The target is a periplasmic heavy metal sensor from Acidobacteriaceae, or possibly one domain of it. The site addressed by the binder, a 118-residue nanobody, is mostly helical, with loops at its edges.

Target sequence: MGRWWDNPEVAKDLNLGNDQKQKMDDIFQQSRLKLIDLHASLQKEEAILDPLISADAPDEGKILAQIDKVAQARAELEKANARMLLSVRQVLTPDQWTKLKAARAERMAAGGPGHGGPEGPE

Starting nanobody: EVQLVESGGGLVQPGGSLTLSCAASGFIFELYNMAWYRQAPGKKRELVAGVTYRGGTNYMDSVKGRFTISRDNAKNSVYLQMNSLRAEDTAVYYCAAFNPLDPGNLYWGQGTLVTVSS

Backbone model:
Amino acid sequence: MGRWWDNPEVAKDLNLGNDQKQKMDDIFQQSRLKLIDLHASLQKEEAILDPLISADAPDEGKILAQIDKVAQARAELEKANARMLLSVRQVLTPDQWTKLKAARAERMAAGGPGHGGPEGPE
Amino acid sequence: EVQLVESGGGLVQPGGSLTLSCAASGFIFELYNMAWYRQAPGKKRELVAGVTYRGGTNYMDSVKGRFTISRDNAKNSVYLQMNSLRAEDTAVYYCAAFNPLDPGNLYWGQGTLVTVSS
Repeated sequence: MGRWWDNPEVAKDLNLGNDQKQKMDDIFQQSRLKLIDLHASLQKEEAILDPLISADAPDEGKILAQIDKVAQARAELEKANARMLLSVRQVLTPDQWTKLKAARAERMAAGGPGHGGPEGPE
Repeated sequence: EVQLVESGGGLVQPGGSLTLSCAASGFIFELYNMAWYRQAPGKKRELVAGVTYRGGTNYMDSVKGRFTISRDNAKNSVYLQMNSLRAEDTAVYYCAAFNPLDPGNLYWGQGTLVTVSS
């Protein structure tokens, strides 16, 4: 899923408009196909690396070049993910973003190191 | 849509071991942090262990040294190896996922029951 704006409690708490939800849906749809392609590219580059490492006579130059390709593919995937999330955030007003950050701060404590709050997300 | 399906729960004697599994779908697994939570009857849900998308791990104090979280990106799966189980480990265990760039937005599985009993 990854579409937190579809949660009725979140939408109500932030007073999200229907136009805002539609814009976020549009951003998500456009980004999803690109993310799938970039993820497949990363998987492909990783699969190419495996036999180079396990070869009886490994070629250092080919291995290092393939590591660079894996790193590049991972970077493109992570950047596209960030661009999608930032674009969705830009649909929110500053007040809505502030409210969302406050509601989520408790979730980070629960999902991060140590002992967080006991309740799941709403 | 995000789906997290836990398995591996059951009845085990104190001192015993179990491995929990969580199969994930509906999101790009390599971008997500994964965690196990648990909830005992009459208590609040608590974080047990987490593993970041880069492989860093964290544990609640009472399970350190006994539980190990791991992930397998090729299988879109996260595991919890539970050793030296105690009665207080009895709970429903839930798999959770969140994108670290979208923190606080957690997704949950249905849970799997672990009972530690003589």

All structures and binding effects described here are computed predictions rather than measurements. Numbering runs sequentially along each chain and follows no antibody scheme.

In the starting model, CDR1 lies against target L35, H39, L77, E78 and N81, while R54 of CDR2 pairs with target E78. CDR3 covers target N81, A82, L85 and R104.

The first variant carries N58Y in CDR2, and its predicted binding is about level with the starting design. N58 has no stable partner, and the tyrosine, in a shifted pose, only grazes P118, E119 and G120 in the target's tail.

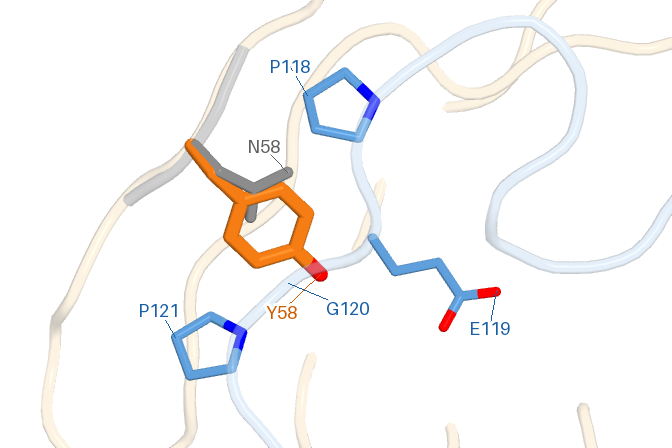
N58Y near target P118 to P121, with the old binder overlaid on the new pose, the old side chain gray, the new one orange and target residues blue. In every panel, a dashed line is a polar contact in that particular model; the text follows the consensus of the predictions, so the two can differ.

With N58V instead, the nanobody is again expected to bind about as well. Valine finds no lasting contact, the pose moves, and binder G26 loses its backbone hydrogen bond to target M1. Neither mutation at this apparently peripheral position is kept.

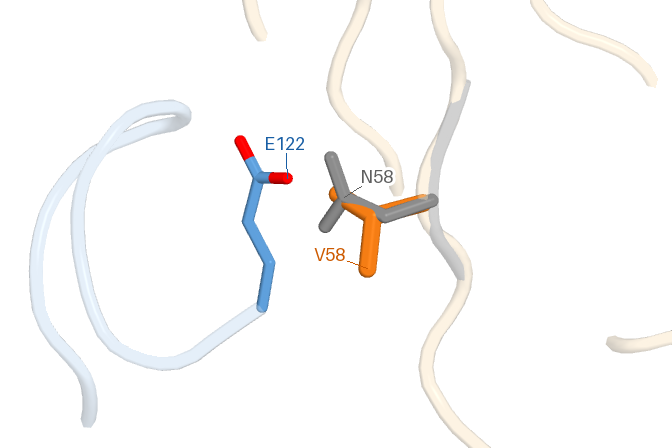
N58V near target E122, with the old binder overlaid on the new pose.

For predicted binding, the combination of L31Q and N105D is strongly detrimental. Binder L31 originally rests against target L77, E78 and N81, and binder N105 against target R104. The variant cannot be placed reliably. A polar amide may suit the patch around L77 poorly, but the effects of the two mutations cannot be separated.

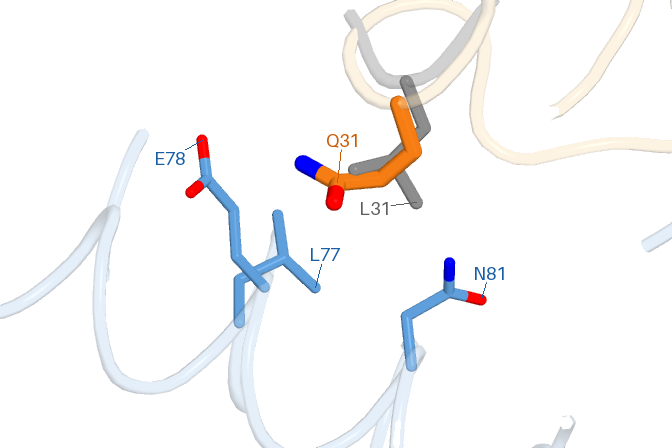
L31Q with target L77, E78 and N81.

The I28L variant, in CDR1, gives a large computed loss relative to the starting design. I28 sits against target L35 and H39, and no dependable pose emerges with leucine. Since the two residues are isomers, this surface may select for the β-branched shape of isoleucine.

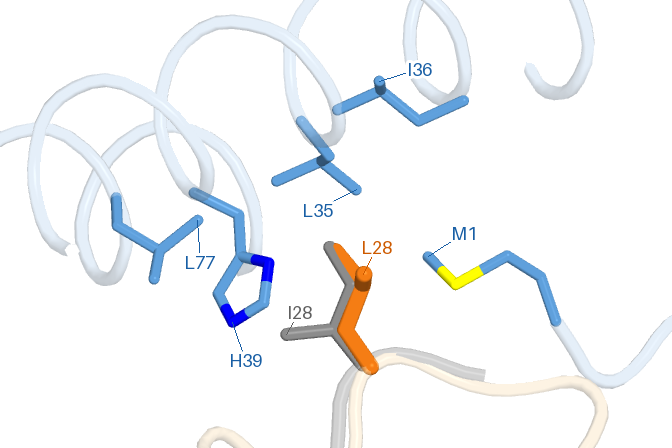
I28L with target L35, I36, H39 and L77.

A variant combining E30K and R54L is predicted to bind far more weakly. Binder E30 hydrogen-bonds to target H39, and binder R54 forms a salt bridge with target E78. The new pose is uncertain, but reversing one charge and removing the other plausibly disrupts both interactions, and either could account for the loss.

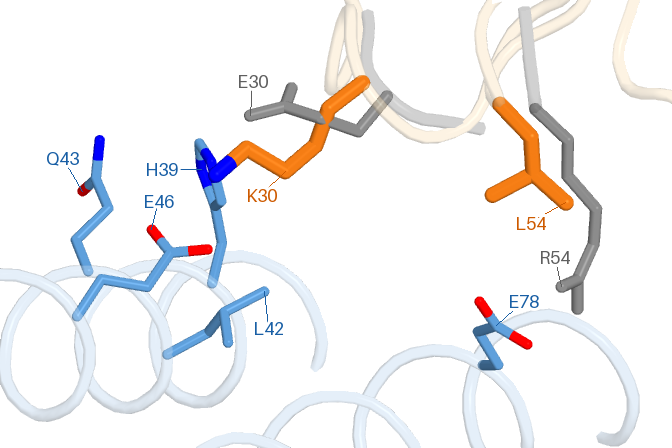
E30K and R54L with target H39, L42, E46 and E78.

In CDR3, L101D is detrimental to modelled binding. The leucine covers target A82, whereas the aspartate variant has no well-defined placement. An alanine methyl group offers nothing to compensate a carboxylate for lost water, which probably favors a nonpolar partner.

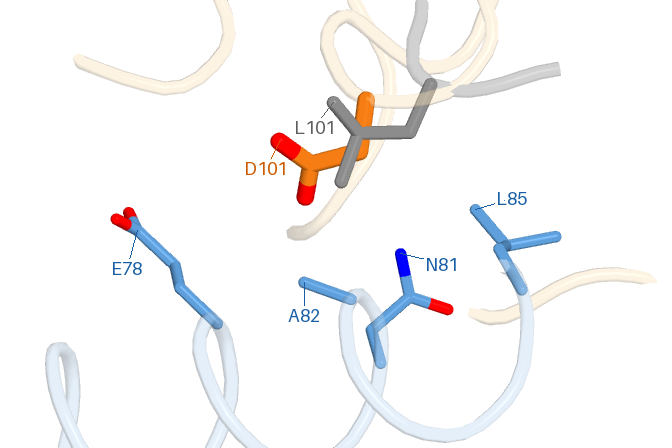
L101D with target E78, N81, A82 and L85.

When L31K and Y107W are examined together, the result is a large predicted loss. A charge replaces the leucine beside target L77, and a bulkier ring replaces the tyrosine against target G2. With no trustworthy model of the complex, neither can be singled out.

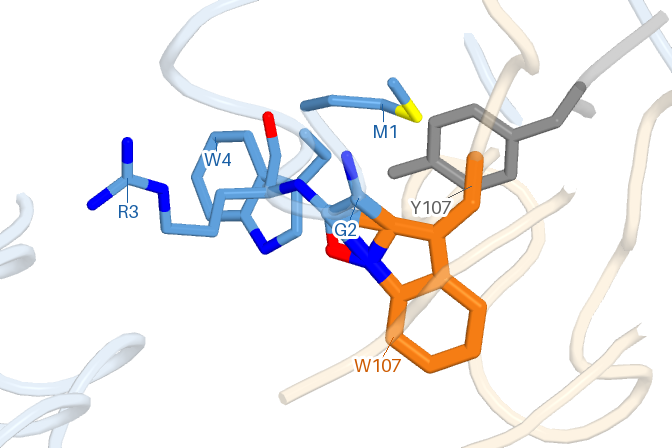
Y107W with target M1, G2, R3 and W4.

The G104R variant is expected to bind far more weakly than the starting design, which is still the best design so far. Binder G104, in CDR3, only brushes target R104, R107 and M108, and the variant's pose is unresolved. Arginine may be repelled by the two target arginines, or the loop may need the flexibility of glycine.

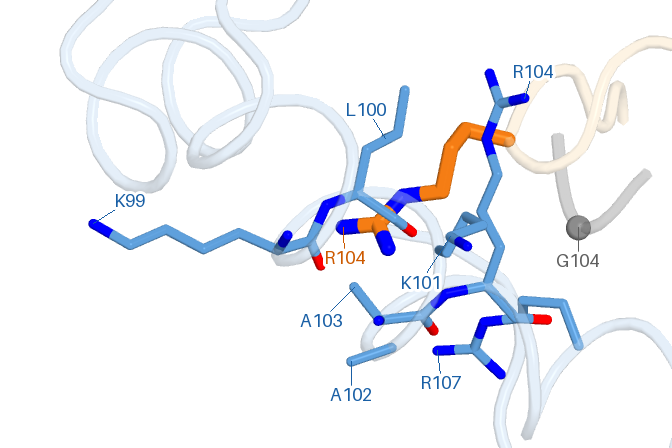
G104R overlaid on the earlier pose, with target K99 to R104 and R107.

For predicted binding, L31I is beneficial, and it is carried forward. Isoleucine keeps the contacts with target L77 and N81 but gives up E78. As the pose shifts, binder E30 reaches target L42, and binder P103 settles against target W97 and L100. Binder V2 meanwhile leaves target M1, N99 loses its hydrogen bond to target N81, and D102 loses its salt bridge to target R104. The added nonpolar packing may outweigh these losses.

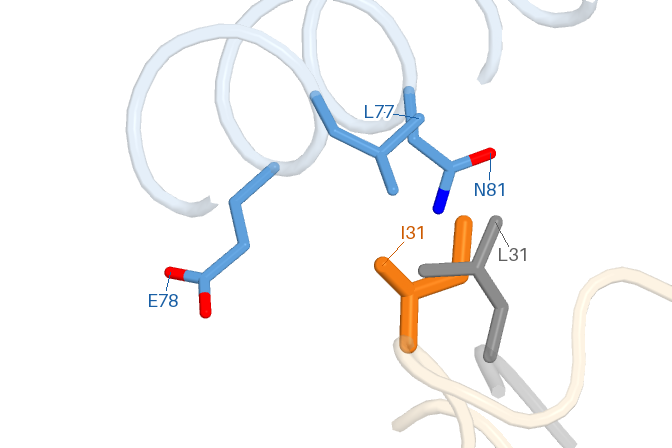
L31I with target L77, E78 and N81.

On this background, N99Q in CDR3 yields a large computed gain and becomes the best design so far. N99 only skims target N81, L85 and R104, whereas Q99 hydrogen-bonds to N81 and lies against L85. The extra methylene probably brings the amide within reach of its partner. Elsewhere, framework Q39 meets target G111, and binder E30 leaves target L42.

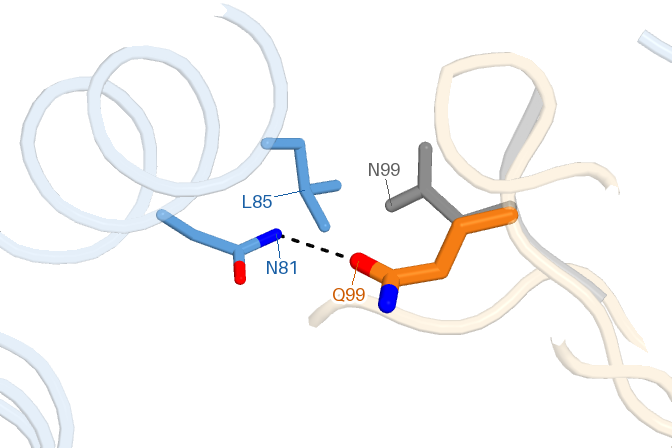
N99Q with target N81 and L85.

Against this new reference, the F98Y variant is predicted to bind about the same and is not kept. Binder F98 makes marginal contact with target R104, while the tyrosine lies along target G120 and P121 and hydrogen-bonds to the P121 backbone. That glycine- and proline-rich tail is probably mobile, so contacts with it may be worth little.

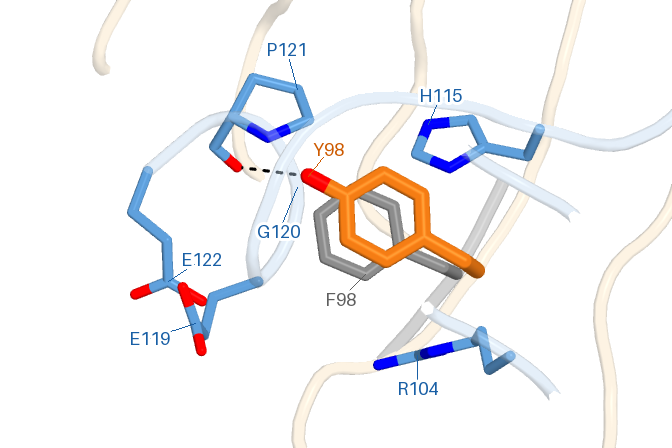
F98Y with target R104, H115 and E119 to E122.

The CDR3 pair F98E and P100E is roughly neutral for predicted binding and is also set aside. Both original residues lie at the fringe of target R104. E98 forms a salt bridge with it, while E100 has no steady partner. Binder L106 loses its packing against that arginine, perhaps offsetting the new bridge, and binder W108 picks up target P121.

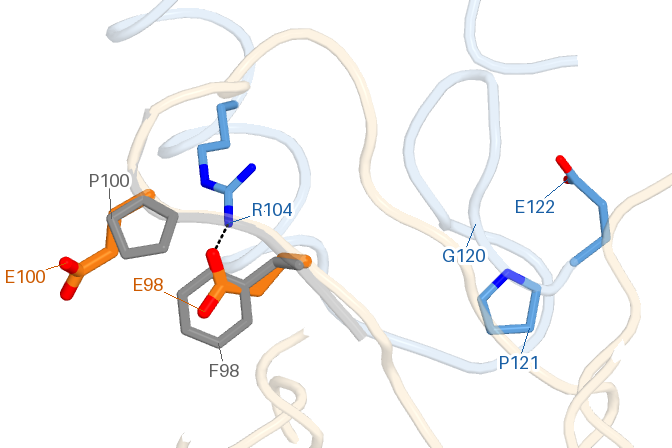
F98E and P100E with target R104, G120, P121 and E122.

Combining the reversion I31L with P100E gives a predicted gain over the best design so far, and both mutations are carried forward. L31 regains target E78 alongside L77 and N81, although framework Q39 leaves target G111. With F98 retained, E100 now forms the salt bridge to target R104, which proline scarcely reached. This charge pairing is a plausible source of the gain, but the comparison does not separate it from the reversion.

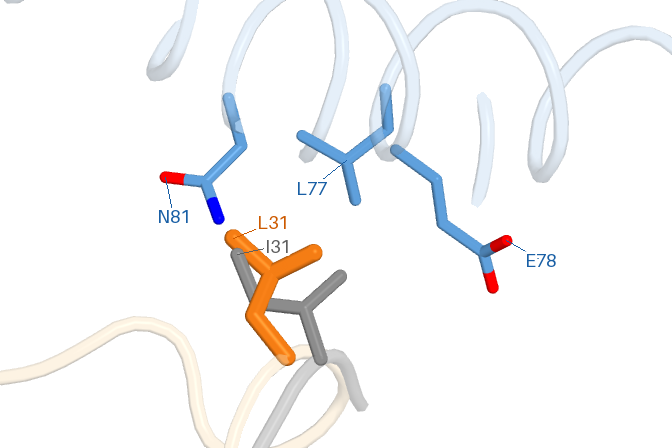
I31L with target L77, E78 and N81.

Compared with that design, the L31D variant is expected to bind far more weakly. Aspartate retains only glancing contact with target L77, E78 and N81, where leucine fits closely. Lost hydrophobic packing and repulsion from E78 are likely causes. A need for a nonpolar residue here also fits the earlier double mutants containing glutamine or lysine.

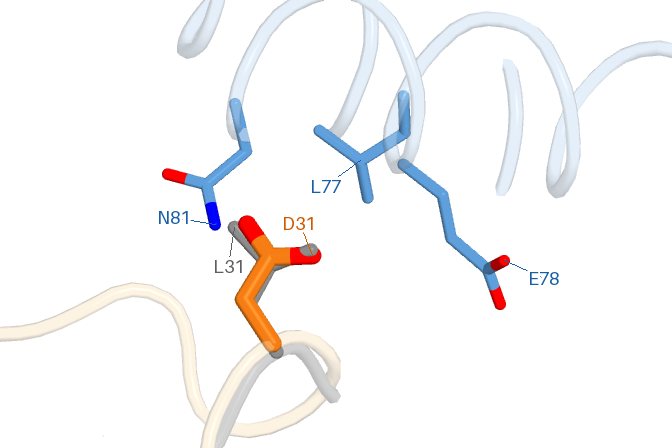
L31D with target L77, E78 and N81.

For modelled binding, D102L in CDR3 is strongly detrimental. D102 rests on target L85, and leucine extends this contact to target W4, V88 and R89. The pose shifts, however, and binder Q99 and N105 lose their hydrogen bonds to target N81 and the G2 backbone, respectively. New contacts, including binder Y37 with target M108 and binder N105 with target W4, apparently do not compensate.

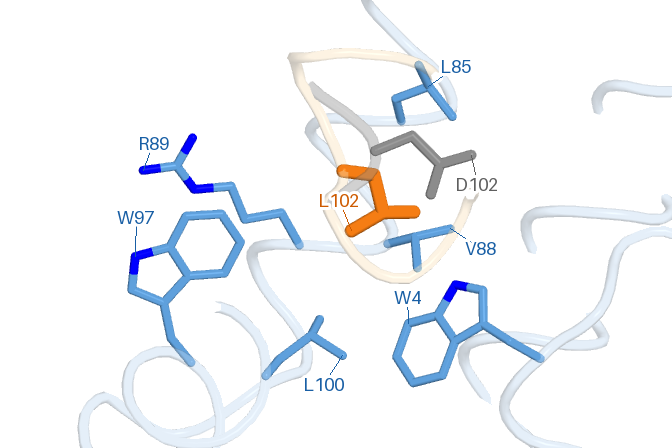
D102L with target W4, L85, V88 and R89.

Examining D102I likewise returns a large predicted loss. Isoleucine adds target W4 to the L85 contact, and the displaced binder gains packing against target L86 and P113. However, binder F98 leaves target M108, and Q99 loses its hydrogen bonds to target N81 and R104. Both hydrophobic replacements seem to draw the loop toward W4 at the expense of the bond to N81.

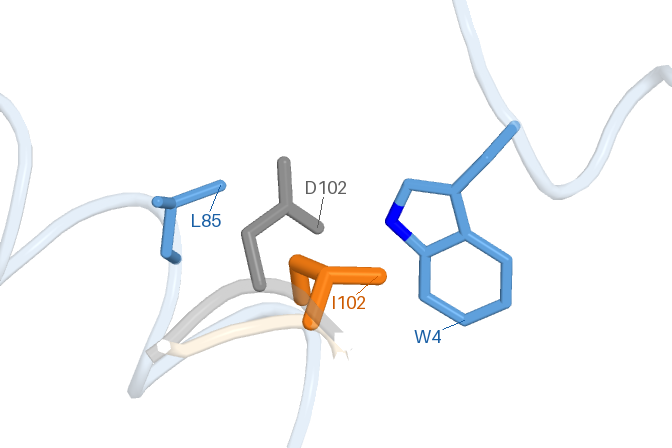
D102I with target W4 and L85.

The Q99N reversion is predicted to bind more weakly than the best design so far. Its backbone hydrogen bond to target R104 survives, but the bond to target N81 disappears, and binder L106 comes away from target R104. This supports the inference that the amide needs the length of glutamine.

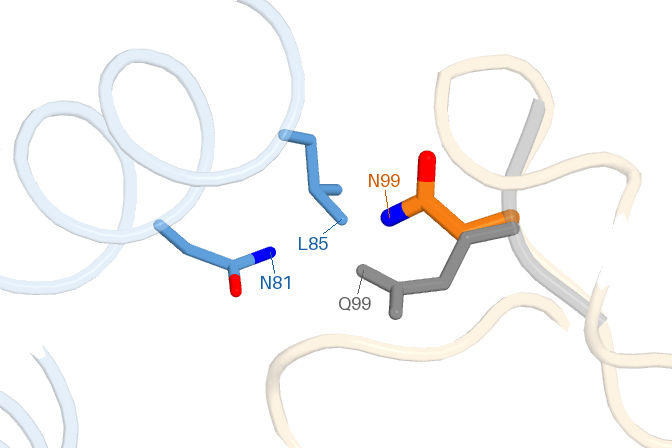
Q99N with target N81 and L85.

Tested again, now with L31 and E100 present, F98Y is essentially neutral for computed binding and is not adopted. Either ring lies against target M108, and the hydroxyl adds no interaction.

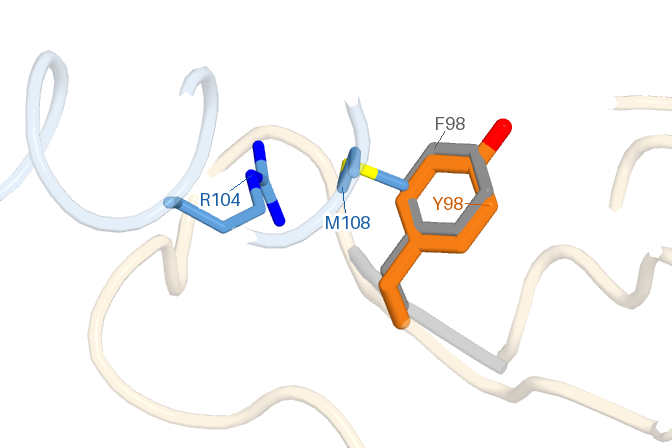
F98Y with target R104 and M108.

For the Q99A variant, the prediction is a loss relative to the best design so far. Alanine preserves the backbone hydrogen bond to target R104 but has no amide to offer target N81. A new contact between framework K44 and target G111 does not appear to make up for it.

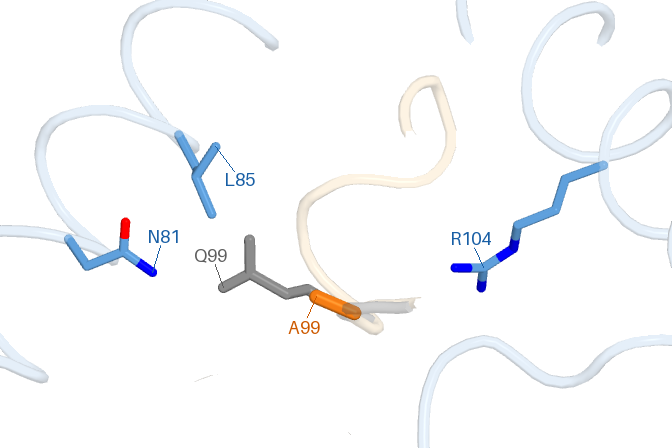
Q99A with target N81, L85 and R104.

The best design overall is the one obtained with I31L and P100E. Because position 31 returns to leucine, it differs from the start only by N99Q and P100E. It is predicted to bind far better than the starting nanobody, and its interface is modelled with confidence.

Final nanobody: EVQLVESGGGLVQPGGSLTLSCAASGFIFELYNMAWYRQAPGKKRELVAGVTYRGGTNYMDSVKGRFTISRDNAKNSVYLQMNSLRAEDTAVYYCAAFQELDPGNLYWGQGTLVTVSS

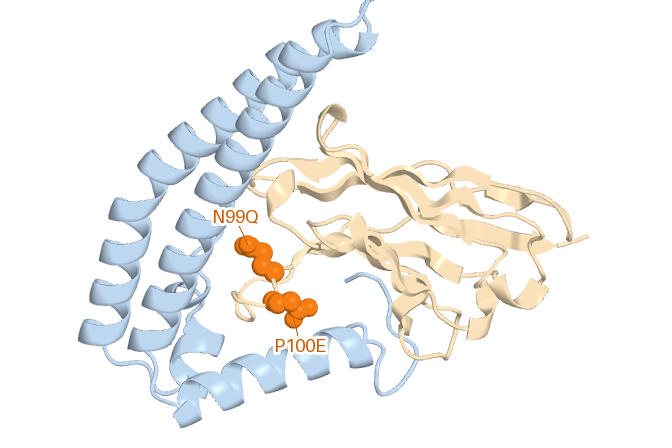
The whole final complex, with the target pale blue, the binder pale orange and the N99Q and P100E side chains as orange spheres.

Against this target, the predictions favor nonpolar packing combined with precisely placed polar groups. In CDR1 they favor isoleucine at position 28, against target L35, H39 and L77, and leucine or isoleucine at position 31, against target L77 and N81. Binder E30 and R54, which pair with target H39 and E78, appear worth keeping, although they are tested only together.

In CDR3, the clearest preference is for glutamine at position 99, long enough to hydrogen-bond to target N81. The favored loop also offers a glutamate at position 100 to target R104, a leucine at 101 to target A82 and L85, and a proline at 103 to target W97 and L100. Binder positions 58 and 98 tolerate the replacements tried, without predicted benefit.

The predictions argue against leucine at binder position 28, polar or charged residues at 31, shorter side chains at 99, aspartate at 101 and arginine at 104. They also disfavor leucine or isoleucine in place of D102, where extra hydrophobic contact comes with a shifted pose and loss of the hydrogen bond to target N81.